Mutations in a minibinder against a DUF3331 domain-containing protein

The surface covered by the binder comprised a β-strand, the loop following it, and a short helix near the C-terminus of the target, a DUF3331 domain-containing protein from Burkholderiaceae. Every structure and outcome described here came from a structure prediction model, and none was measured experimentally.

Target sequence: MQTLAPAANGMRITILESSGDRLLVRWVESGKCHFGEQRWRLGIASRSGTCALSGQYIRRGQMVYRPAERPRPPNHTAMIAPEALAQRL

Starting binder, 94 residues: DRKKLEELVAAFREGKISSEEFNRQLFEIQSSMSSKGYRFVFILGDGKPWQRGLPVKEKDAKRARKALERLNRSNLSLEEKDKEFEKIRKEFEQ

This is the structural model for those sequences.
């Protein structure tokens, strides 16, 4: 699927695992951060934005996956829409 | 649960259900599988033409991910990758 998470600025995002309300995400952002395995949880979007995987619009209040690591990671504002997983199942 | 997942994905691709309905049902299926000790192991990412998800027992998740990553990086055609994926899936169905 060519429309998911464009590779701008050396950014690469891979969904590794999914279970219940959790994702395991590989996040590589050259020059900023690199997570070989980062835990994400299903929650509520605190603001509008875009899905990091598909680029689709996300409305405030929408159900989304967000990073759930402590301490708060550099990519803590990133969001992934659950429907972005649909075309890979 | 695999059959339910396949039916859900097919309905979504055919436009029979909304994204919101798909997301709710997907979450329910994944929660059910998680309570039974299963995980979905994926190779989902930016721009890759071959992408698949594989349900496995939690204890097998790391090994399954390595197998899928190796297959994804191979020089096999998409058809050959699908055939190898089915062999891997059967190996982990235990």
């Amino acid at each position: 699927m060519q429309t998911l998470a464009p590779a701008a600025n050396g950014m690469r995002i891979t969904i590794l695992e999914s279970s219940g309300d959790r994702l395991l995400v590989r996040w590589v952002e050259s020059g900023k951060c690199h997570f070989g395995e980062q835990r994400w949880r299903l929650g509520i979007a605190s603001r509008s934005g875009t899905c990091a995987l598909s680029g689709q619009y996300i409305r405030r209040g929408q159900m989304v996956y967000r990073p759930a690591e402590r301490p708060r990671p550099p990519n803590h504002t990133a969001m992934i829409a659950p429907e972005a997983l649909a075309q890979r199942l | 649960d695999r059959k339910k997942l396949e039916e859900l994905v097919a309905a979504f691709r055919e436009g029979k259900i909304s994204s919101e309905e798909f997301n709710r049902q997907l979450f329910e299926i994944q929660s059910s599988m998680s309570s039974k000790g299963y995980r979905f192991v994926f190779i989902l990412g930016d721009g890759k033409p071959w992408q698949r998800g594989l349900p496995v027992k939690e204890k097998d998740a790391k090994r399954a991910r390595k197998a899928l990553e190796r297959l994804n990086r191979s020089n096999l055609s998409l058809e050959e990758k699908d055939k190898e994926f089915e062999k891997i899936r059967k190996e982990f169905e235990q």

Each mutant was made from the current lead, initially the starting binder, and compared with it.

1. The first mutant carried alanine in place of Phe42 and phenylalanine in place of Leu44, both in the binder's first strand. The starting binder could not be placed reliably on the target, so its contacts were unknown. Predicted binding was essentially unchanged, and the lead was retained. The mutant's placement was also uncertain.

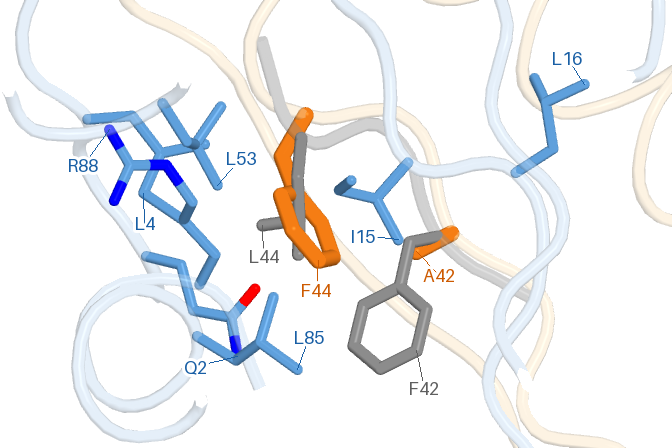
Alanine in place of Phe42 and phenylalanine in place of Leu44, with old side chains gray, new ones orange and target residues, including Ile15, Leu16 and Leu85, blue. Each close-up shows one of several predicted models, with close polar atoms joined by dashes; the text goes by what most predictions agree on, which may be fewer bonds.

2. Glutamate was put in place of Ser31 in the second helix, and leucine in place of Ile43 in the first strand. The mutant ranked about level with the lead and was set aside. No dependable binding mode emerged.

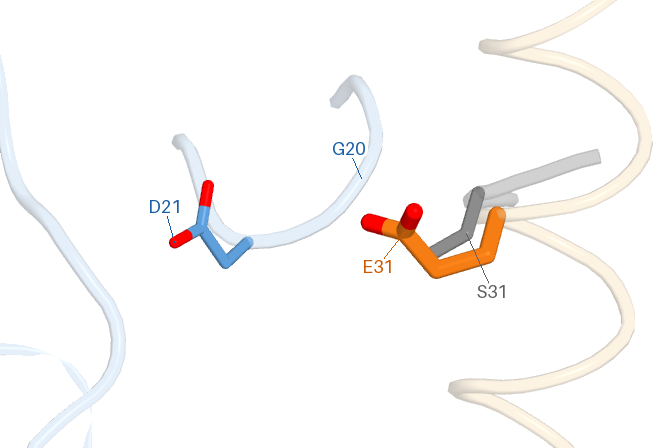
Glutamate in place of Ser31, with target Gly20 and Asp21.

3. Isoleucine in place of Leu26, in the second helix, was paired with phenylalanine in place of Leu44. The pair was predicted to diminish binding and was dropped. Both positions stayed hydrophobic, and there were no reliable contacts to explain the decline.

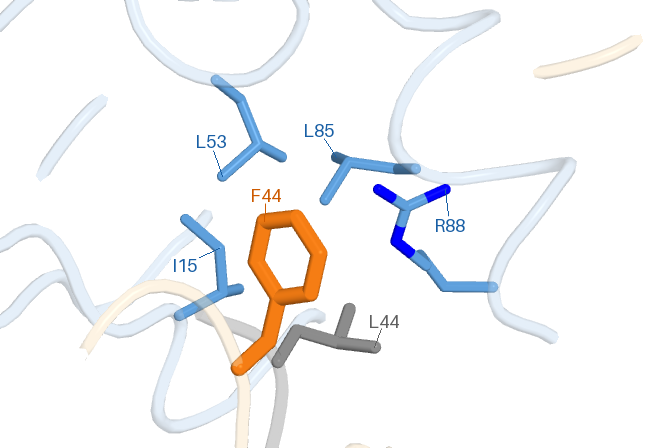
Phenylalanine in place of Leu44, with target Ile15, Leu53, Leu85 and Arg88.

4. This mutant had aspartate in place of Phe42 and, in the third helix, glutamate in place of Arg65. By the model it was less likely to bind, so the lead stood. Added negative charge or the loss of an aromatic ring may have been responsible, but the complex was too uncertain to tell.

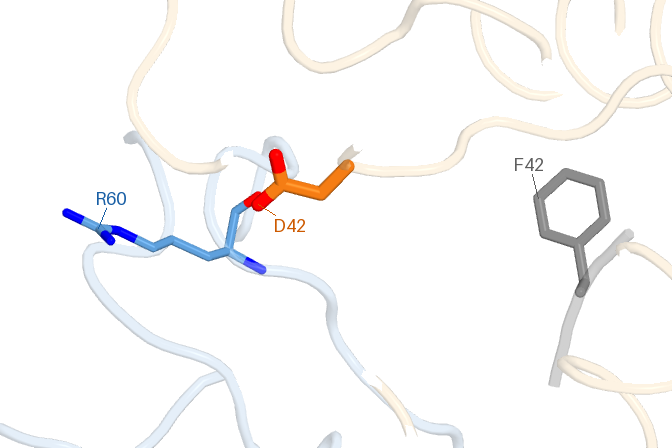
Aspartate in place of Phe42, with target Arg60 and the old binder superimposed on the new pose.

5. Glutamate in place of Phe42 was combined with leucine in place of Gln51, a loop residue. The combination ranked worse and was discarded. Its placement remained unresolved, although a second decline with an acid at position 42 suggested that charge suited this site poorly.

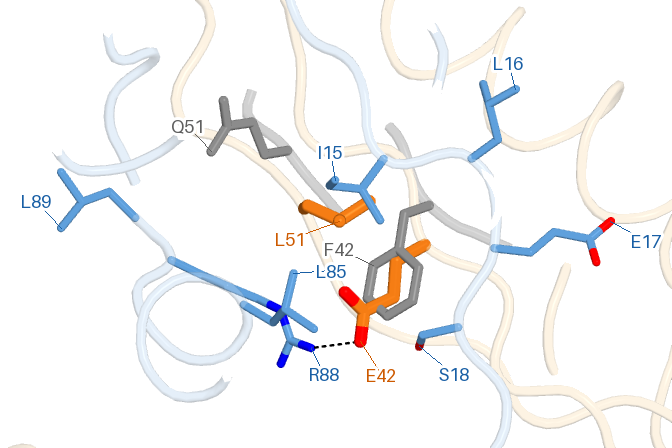
Glutamate in place of Phe42 and leucine in place of Gln51, with target residues including Ile15 to Ser18 and Arg88.

6. The first strand received leucine in place of Val41 and threonine in place of Leu44. Predicted binding diminished, and neither mutation was kept. Without a trustworthy complex, the cause remained open.

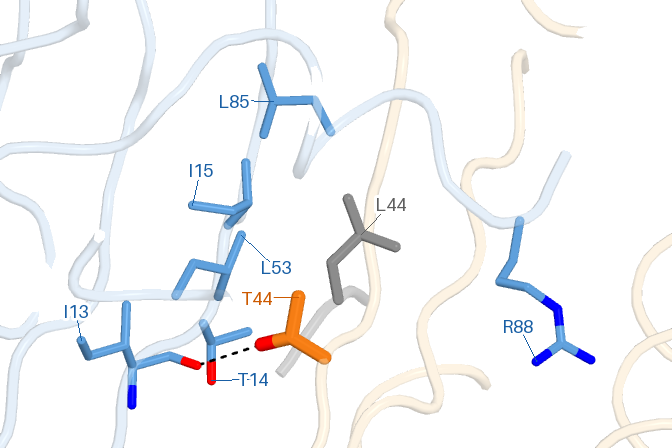
Threonine in place of Leu44, with target residues including Ile13, Ile15 and Leu85.

7. Isoleucine was introduced in place of Asp46, a residue of unknown contacts in the loop after the first strand. This single mutation was predicted to boost binding greatly, and the mutant became the current lead. The binder now had a well-defined position, with Ile46 forming a backbone-to-backbone hydrogen bond to target Ile13 and packing against target Ile13 and Leu53. A branched hydrocarbon probably suited this nonpolar patch, where a carboxylate would be costly to bury.

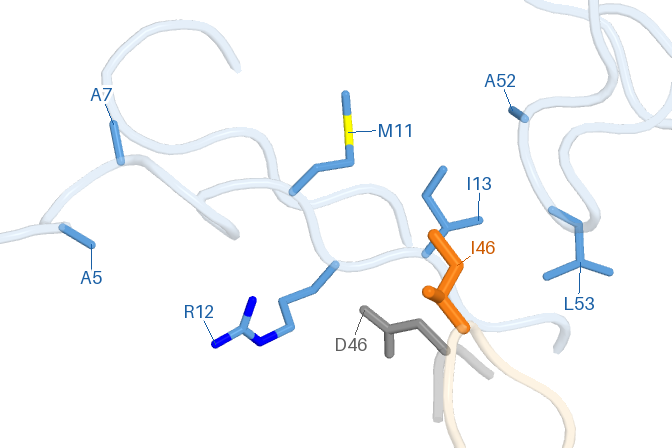
Isoleucine in place of Asp46, with target residues including Ile13, Ala52 and Leu53.

8. Tyrosine in place of Phe12, in the first helix, accompanied phenylalanine in place of Leu26. The old residues lay against Glu83 and Pro82 of the target helix, respectively. The mutant ranked better and took over as lead. Tyr12 touched target Ala86 as well as Glu83, and Phe26 rested on target Leu85. Around target Leu89, binder Arg13 and Leu44 gained contacts while Leu5 and Phe40 lost theirs. The larger side chains may have fitted the helix better, though their contributions could not be separated.

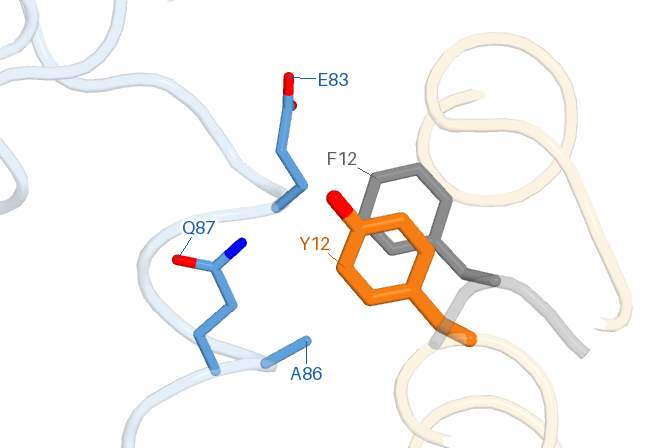
Tyrosine in place of Phe12, with target Glu83, Ala86 and Gln87.

9. Glutamate was put in place of Tyr38 in the first strand, and methionine in place of Gly53 in the second. The original residues only grazed target Ser19 and Leu89, respectively. By the model, binding became more likely, and both mutations were carried forward. Glu38 remained peripheral, whereas Met53 packed against target Leu89, which binder Leu44 no longer reached. Covering that leucine with a flexible nonpolar chain was a plausible benefit, but neither mutation was tested alone.

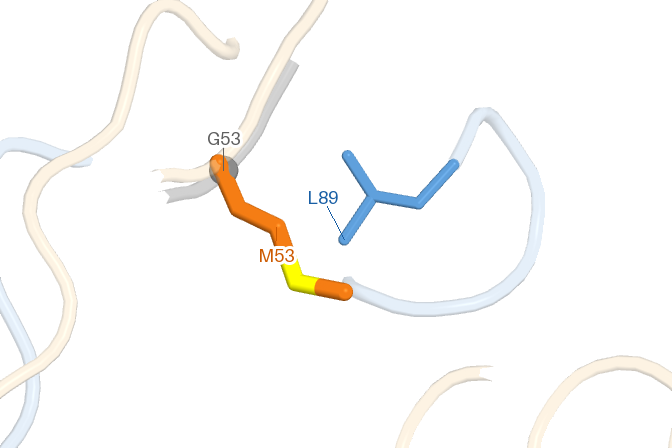
Methionine in place of Gly53, with target Leu89.

10. Serine was placed at two strand positions, in place of Phe42 and Leu44. Phe42 had covered target Ile15 to Ser18 and Leu89, and Leu44 target Ile15, Leu85 and Arg88, each also hydrogen bonding to the target backbone. The mutant ranked far worse and was rejected. Ser42 kept the backbone bond to target Leu16 and added a hydrogen bond to Ile15, but Ser44 made only glancing contacts. Small polar residues apparently could not replace the lost hydrophobic packing.

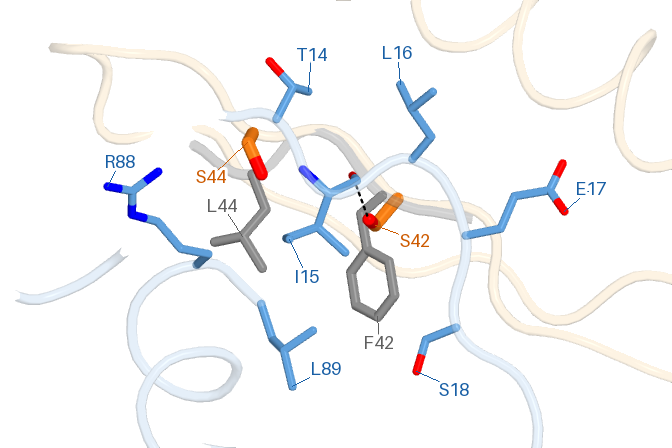
Serine in place of Phe42 and Leu44, with target Thr14 to Ser18, Arg88 and Leu89.

11. Glycine was tried in place of Gln51, which lay against target Arg88. The mutation was predicted to diminish binding and was not retained. Gly51 merely brushed target Arg88 and Leu89, so the cost probably came from lost packing, a more flexible loop, or both.

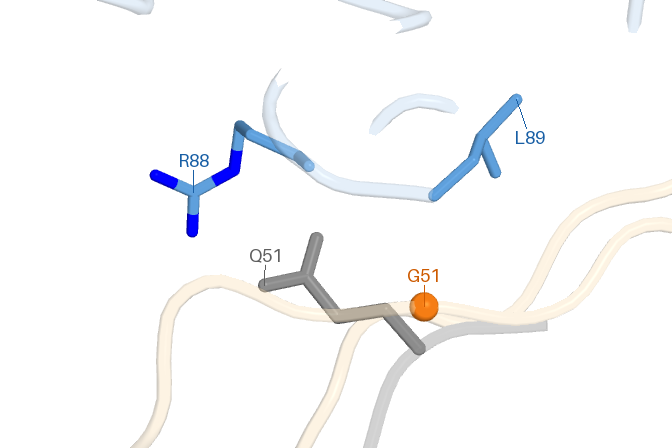
Glycine in place of Gln51, with target Arg88 and Leu89.

12. In the same loop, glycine went in place of Lys48, which rested on target Thr14. The model made this mutant far less likely to bind, leaving the lead unchanged. Gly48 had no persistent contact, and binder Gln51 also came away from target Arg88. Glycine may therefore have loosened the whole loop, which also carried Ile46.

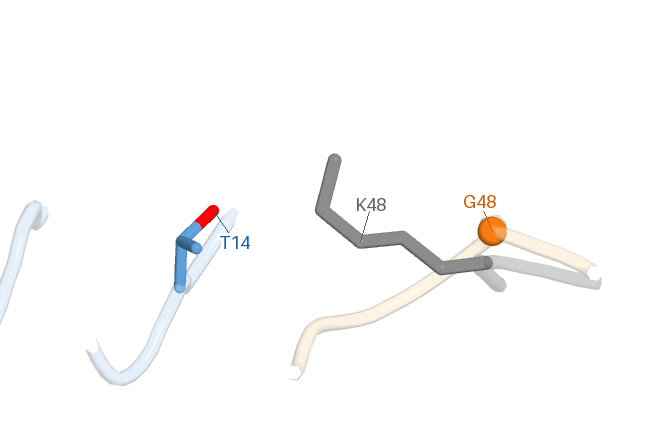
Glycine in place of Lys48, with target Thr14.

13. Leucine was introduced in place of both Phe40, in the first strand, and Ile88, in the fourth helix. Phe40 shared a backbone hydrogen bond with target Ser18, while Ile88 had no stable contact. The pair was predicted to boost binding and gave the new lead. Leu40 kept the same bond, and Leu88 gained no contact. Elsewhere, binder Arg13 gained packing on target Leu89, and binder Asn23 a hydrogen bond to the backbone of target Glu83. Contacts at the mutated sites did not explain the gain, which may have been indirect.

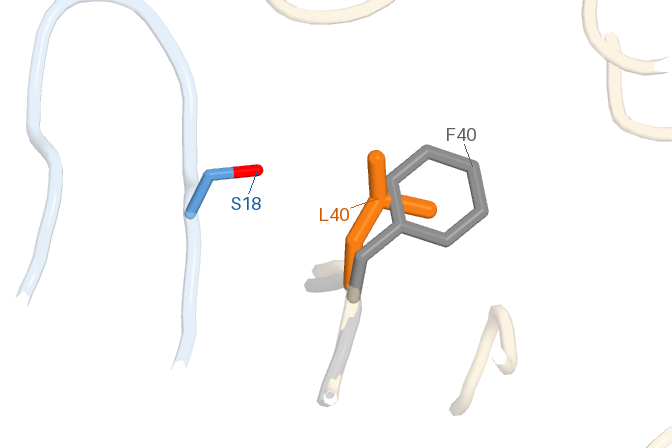
Leucine in place of Phe40, with target Ser18.

14. The second helix received lysine in place of Phe22, whose ring sat on target Pro82, Glu83 and Ala86. Predicted binding fell sharply, and the mutation was abandoned. Lys22 scarcely reached target Gln87, and binder Tyr12 and Ser19 both lost their packing on target Glu83. Despite that nearby acid, the site seemed to need a broad nonpolar face more than a positive charge.

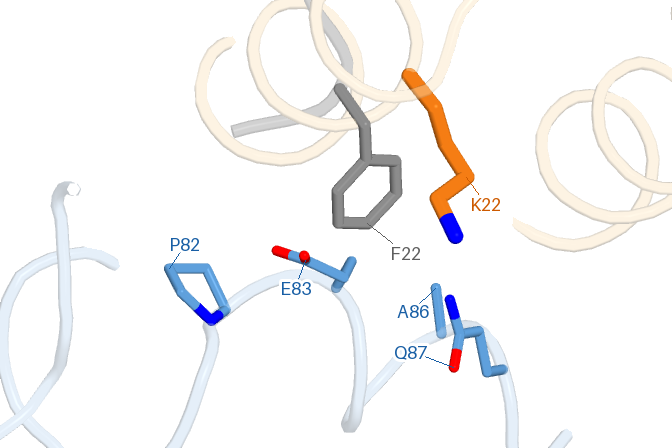
Lysine in place of Phe22, with target Pro82, Glu83, Ala86 and Gln87.

15. The same helix was given serine in place of Asn23 and phenylalanine in place of Gln30. Asn23 had touched target Pro82 and hydrogen bonded to Glu83, while Gln30 had touched target Gly20 and hydrogen bonded to Ser18. This mutant ranked far below the current lead and was dropped. The binder adopted a different orientation, in which neither new residue held a contact. The original polar side chains may have fixed the helix in position, although the effect could not be assigned to either alone.

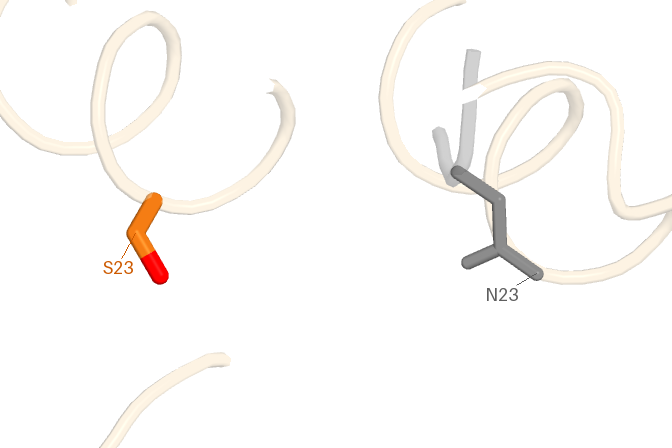
Serine in place of Asn23, with the old binder superimposed on the new pose and no target residue near enough to draw.

16. Lysine in place of Arg13, in the first helix, was combined with methionine in place of Phe26. Arg13 had packed on target Leu89 and hydrogen bonded to the backbone there and at Gln87, while Phe26 had touched target Leu85. Binding was about as likely as before, by the model, and the lead was kept. Lys13 preserved the Leu89 contacts and reached target Ala86. Met26 made no lasting contact, but new packing of binder Leu44 against target Leu53 and Leu89 may have compensated.

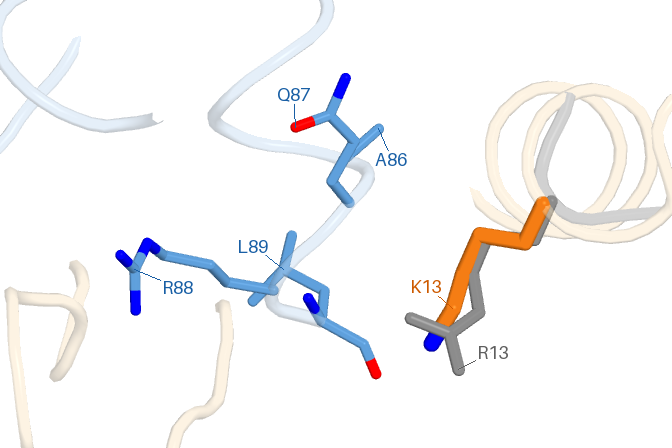
Lysine in place of Arg13, with target Ala86 to Leu89.

17. Glutamine in place of Asn23 was paired with serine in place of Leu44. Asn23 had engaged target Pro82 and Glu83, and Leu44 target Ile15 and Leu85. The ranking hardly moved, and the mutant was not adopted. Gln23 still touched Pro82 and hydrogen bonded to Glu83, whereas Ser44 lost contact. The binder shifted, bringing its Phe42 onto target Leu85 and its Phe27 onto target Tyr65 and Pro82, which possibly offset the loss. Leu44 thus appeared replaceable in this setting, where Phe42 remained.

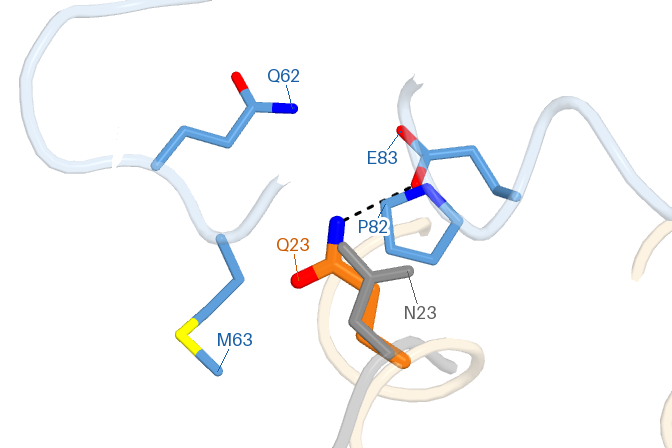
Glutamine in place of Asn23, with target Gln62, Met63, Pro82 and Glu83.

18. Tyrosine was put in place of Ser31, which lightly touched target Gly20, and arginine in place of Phe42, which covered target Ile15 to Ser18. Together they were predicted to diminish binding greatly, and neither was kept. Tyr31 remained marginal. Arg42 retained the backbone bond to target Leu16 and hydrogen bonded to target Ser18, Leu85 and Gln87, but no longer packed along Leu16 to Ser18. The new bonds probably did not repay the burial of a charge, although a cost from the tyrosine could not be excluded.

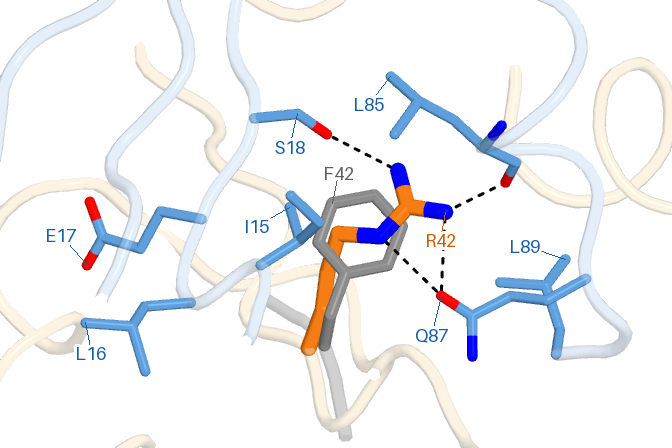
Arginine in place of Phe42, with target Ile15 to Ser18, Leu85, Gln87 and Leu89.

The best design overall was mutant 13, which ranked far better than the starting binder and had a confidently predicted interface. Its accumulated mutations were Tyr12, Phe26, Glu38, Leu40, Ile46, Met53 and Leu88.

Final sequence: DRKKLEELVAAYREGKISSEEFNRQFFEIQSSMSSKGERLVFILGIGKPWQRMLPVKEKDAKRARKALERLNRSNLSLEEKDKEFEKLRKEFEQ

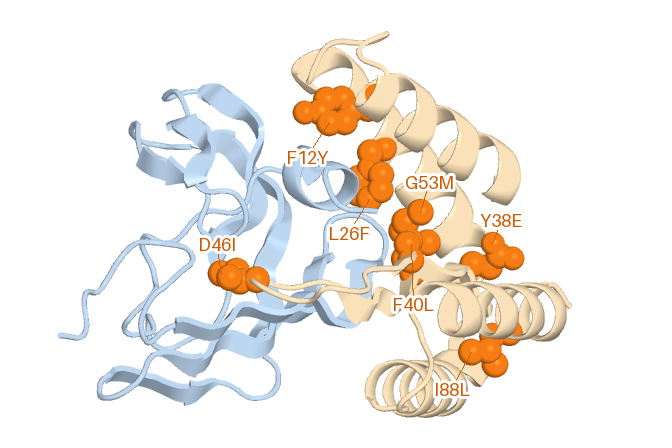
The final complex, with the target pale blue, the binder pale orange and side chains that differ from the start shown as orange spheres.

Taken together, the predictions favored a binder that paired with the target strand while covering the neighboring helix. Binder positions 40, 42, 44 and 46 formed backbone hydrogen bonds to target Ser18, Leu16, Ile15 and Ile13, respectively. The clearest preference was for a hydrophobic residue, isoleucine, over aspartate at position 46. Phenylalanine appeared preferable at 42, although it was never mutated alone, and position 44 was more forgiving. Binder Arg39 and Arg65 added salt bridges to target Glu17, but their value was not isolated.

Against the target helix and C-terminus, the predictions favored an aromatic ring at binder position 22 and were consistent with an amide at 23, a basic residue at 13 and a nonpolar chain at 53. Position 26 tolerated methionine as well as phenylalanine. The model disfavored lysine at 22, glycine at loop positions 48 and 51, combinations that put serine or a charged residue at 42, and the joint removal of the hydrogen-bonding amides at 23 and 30.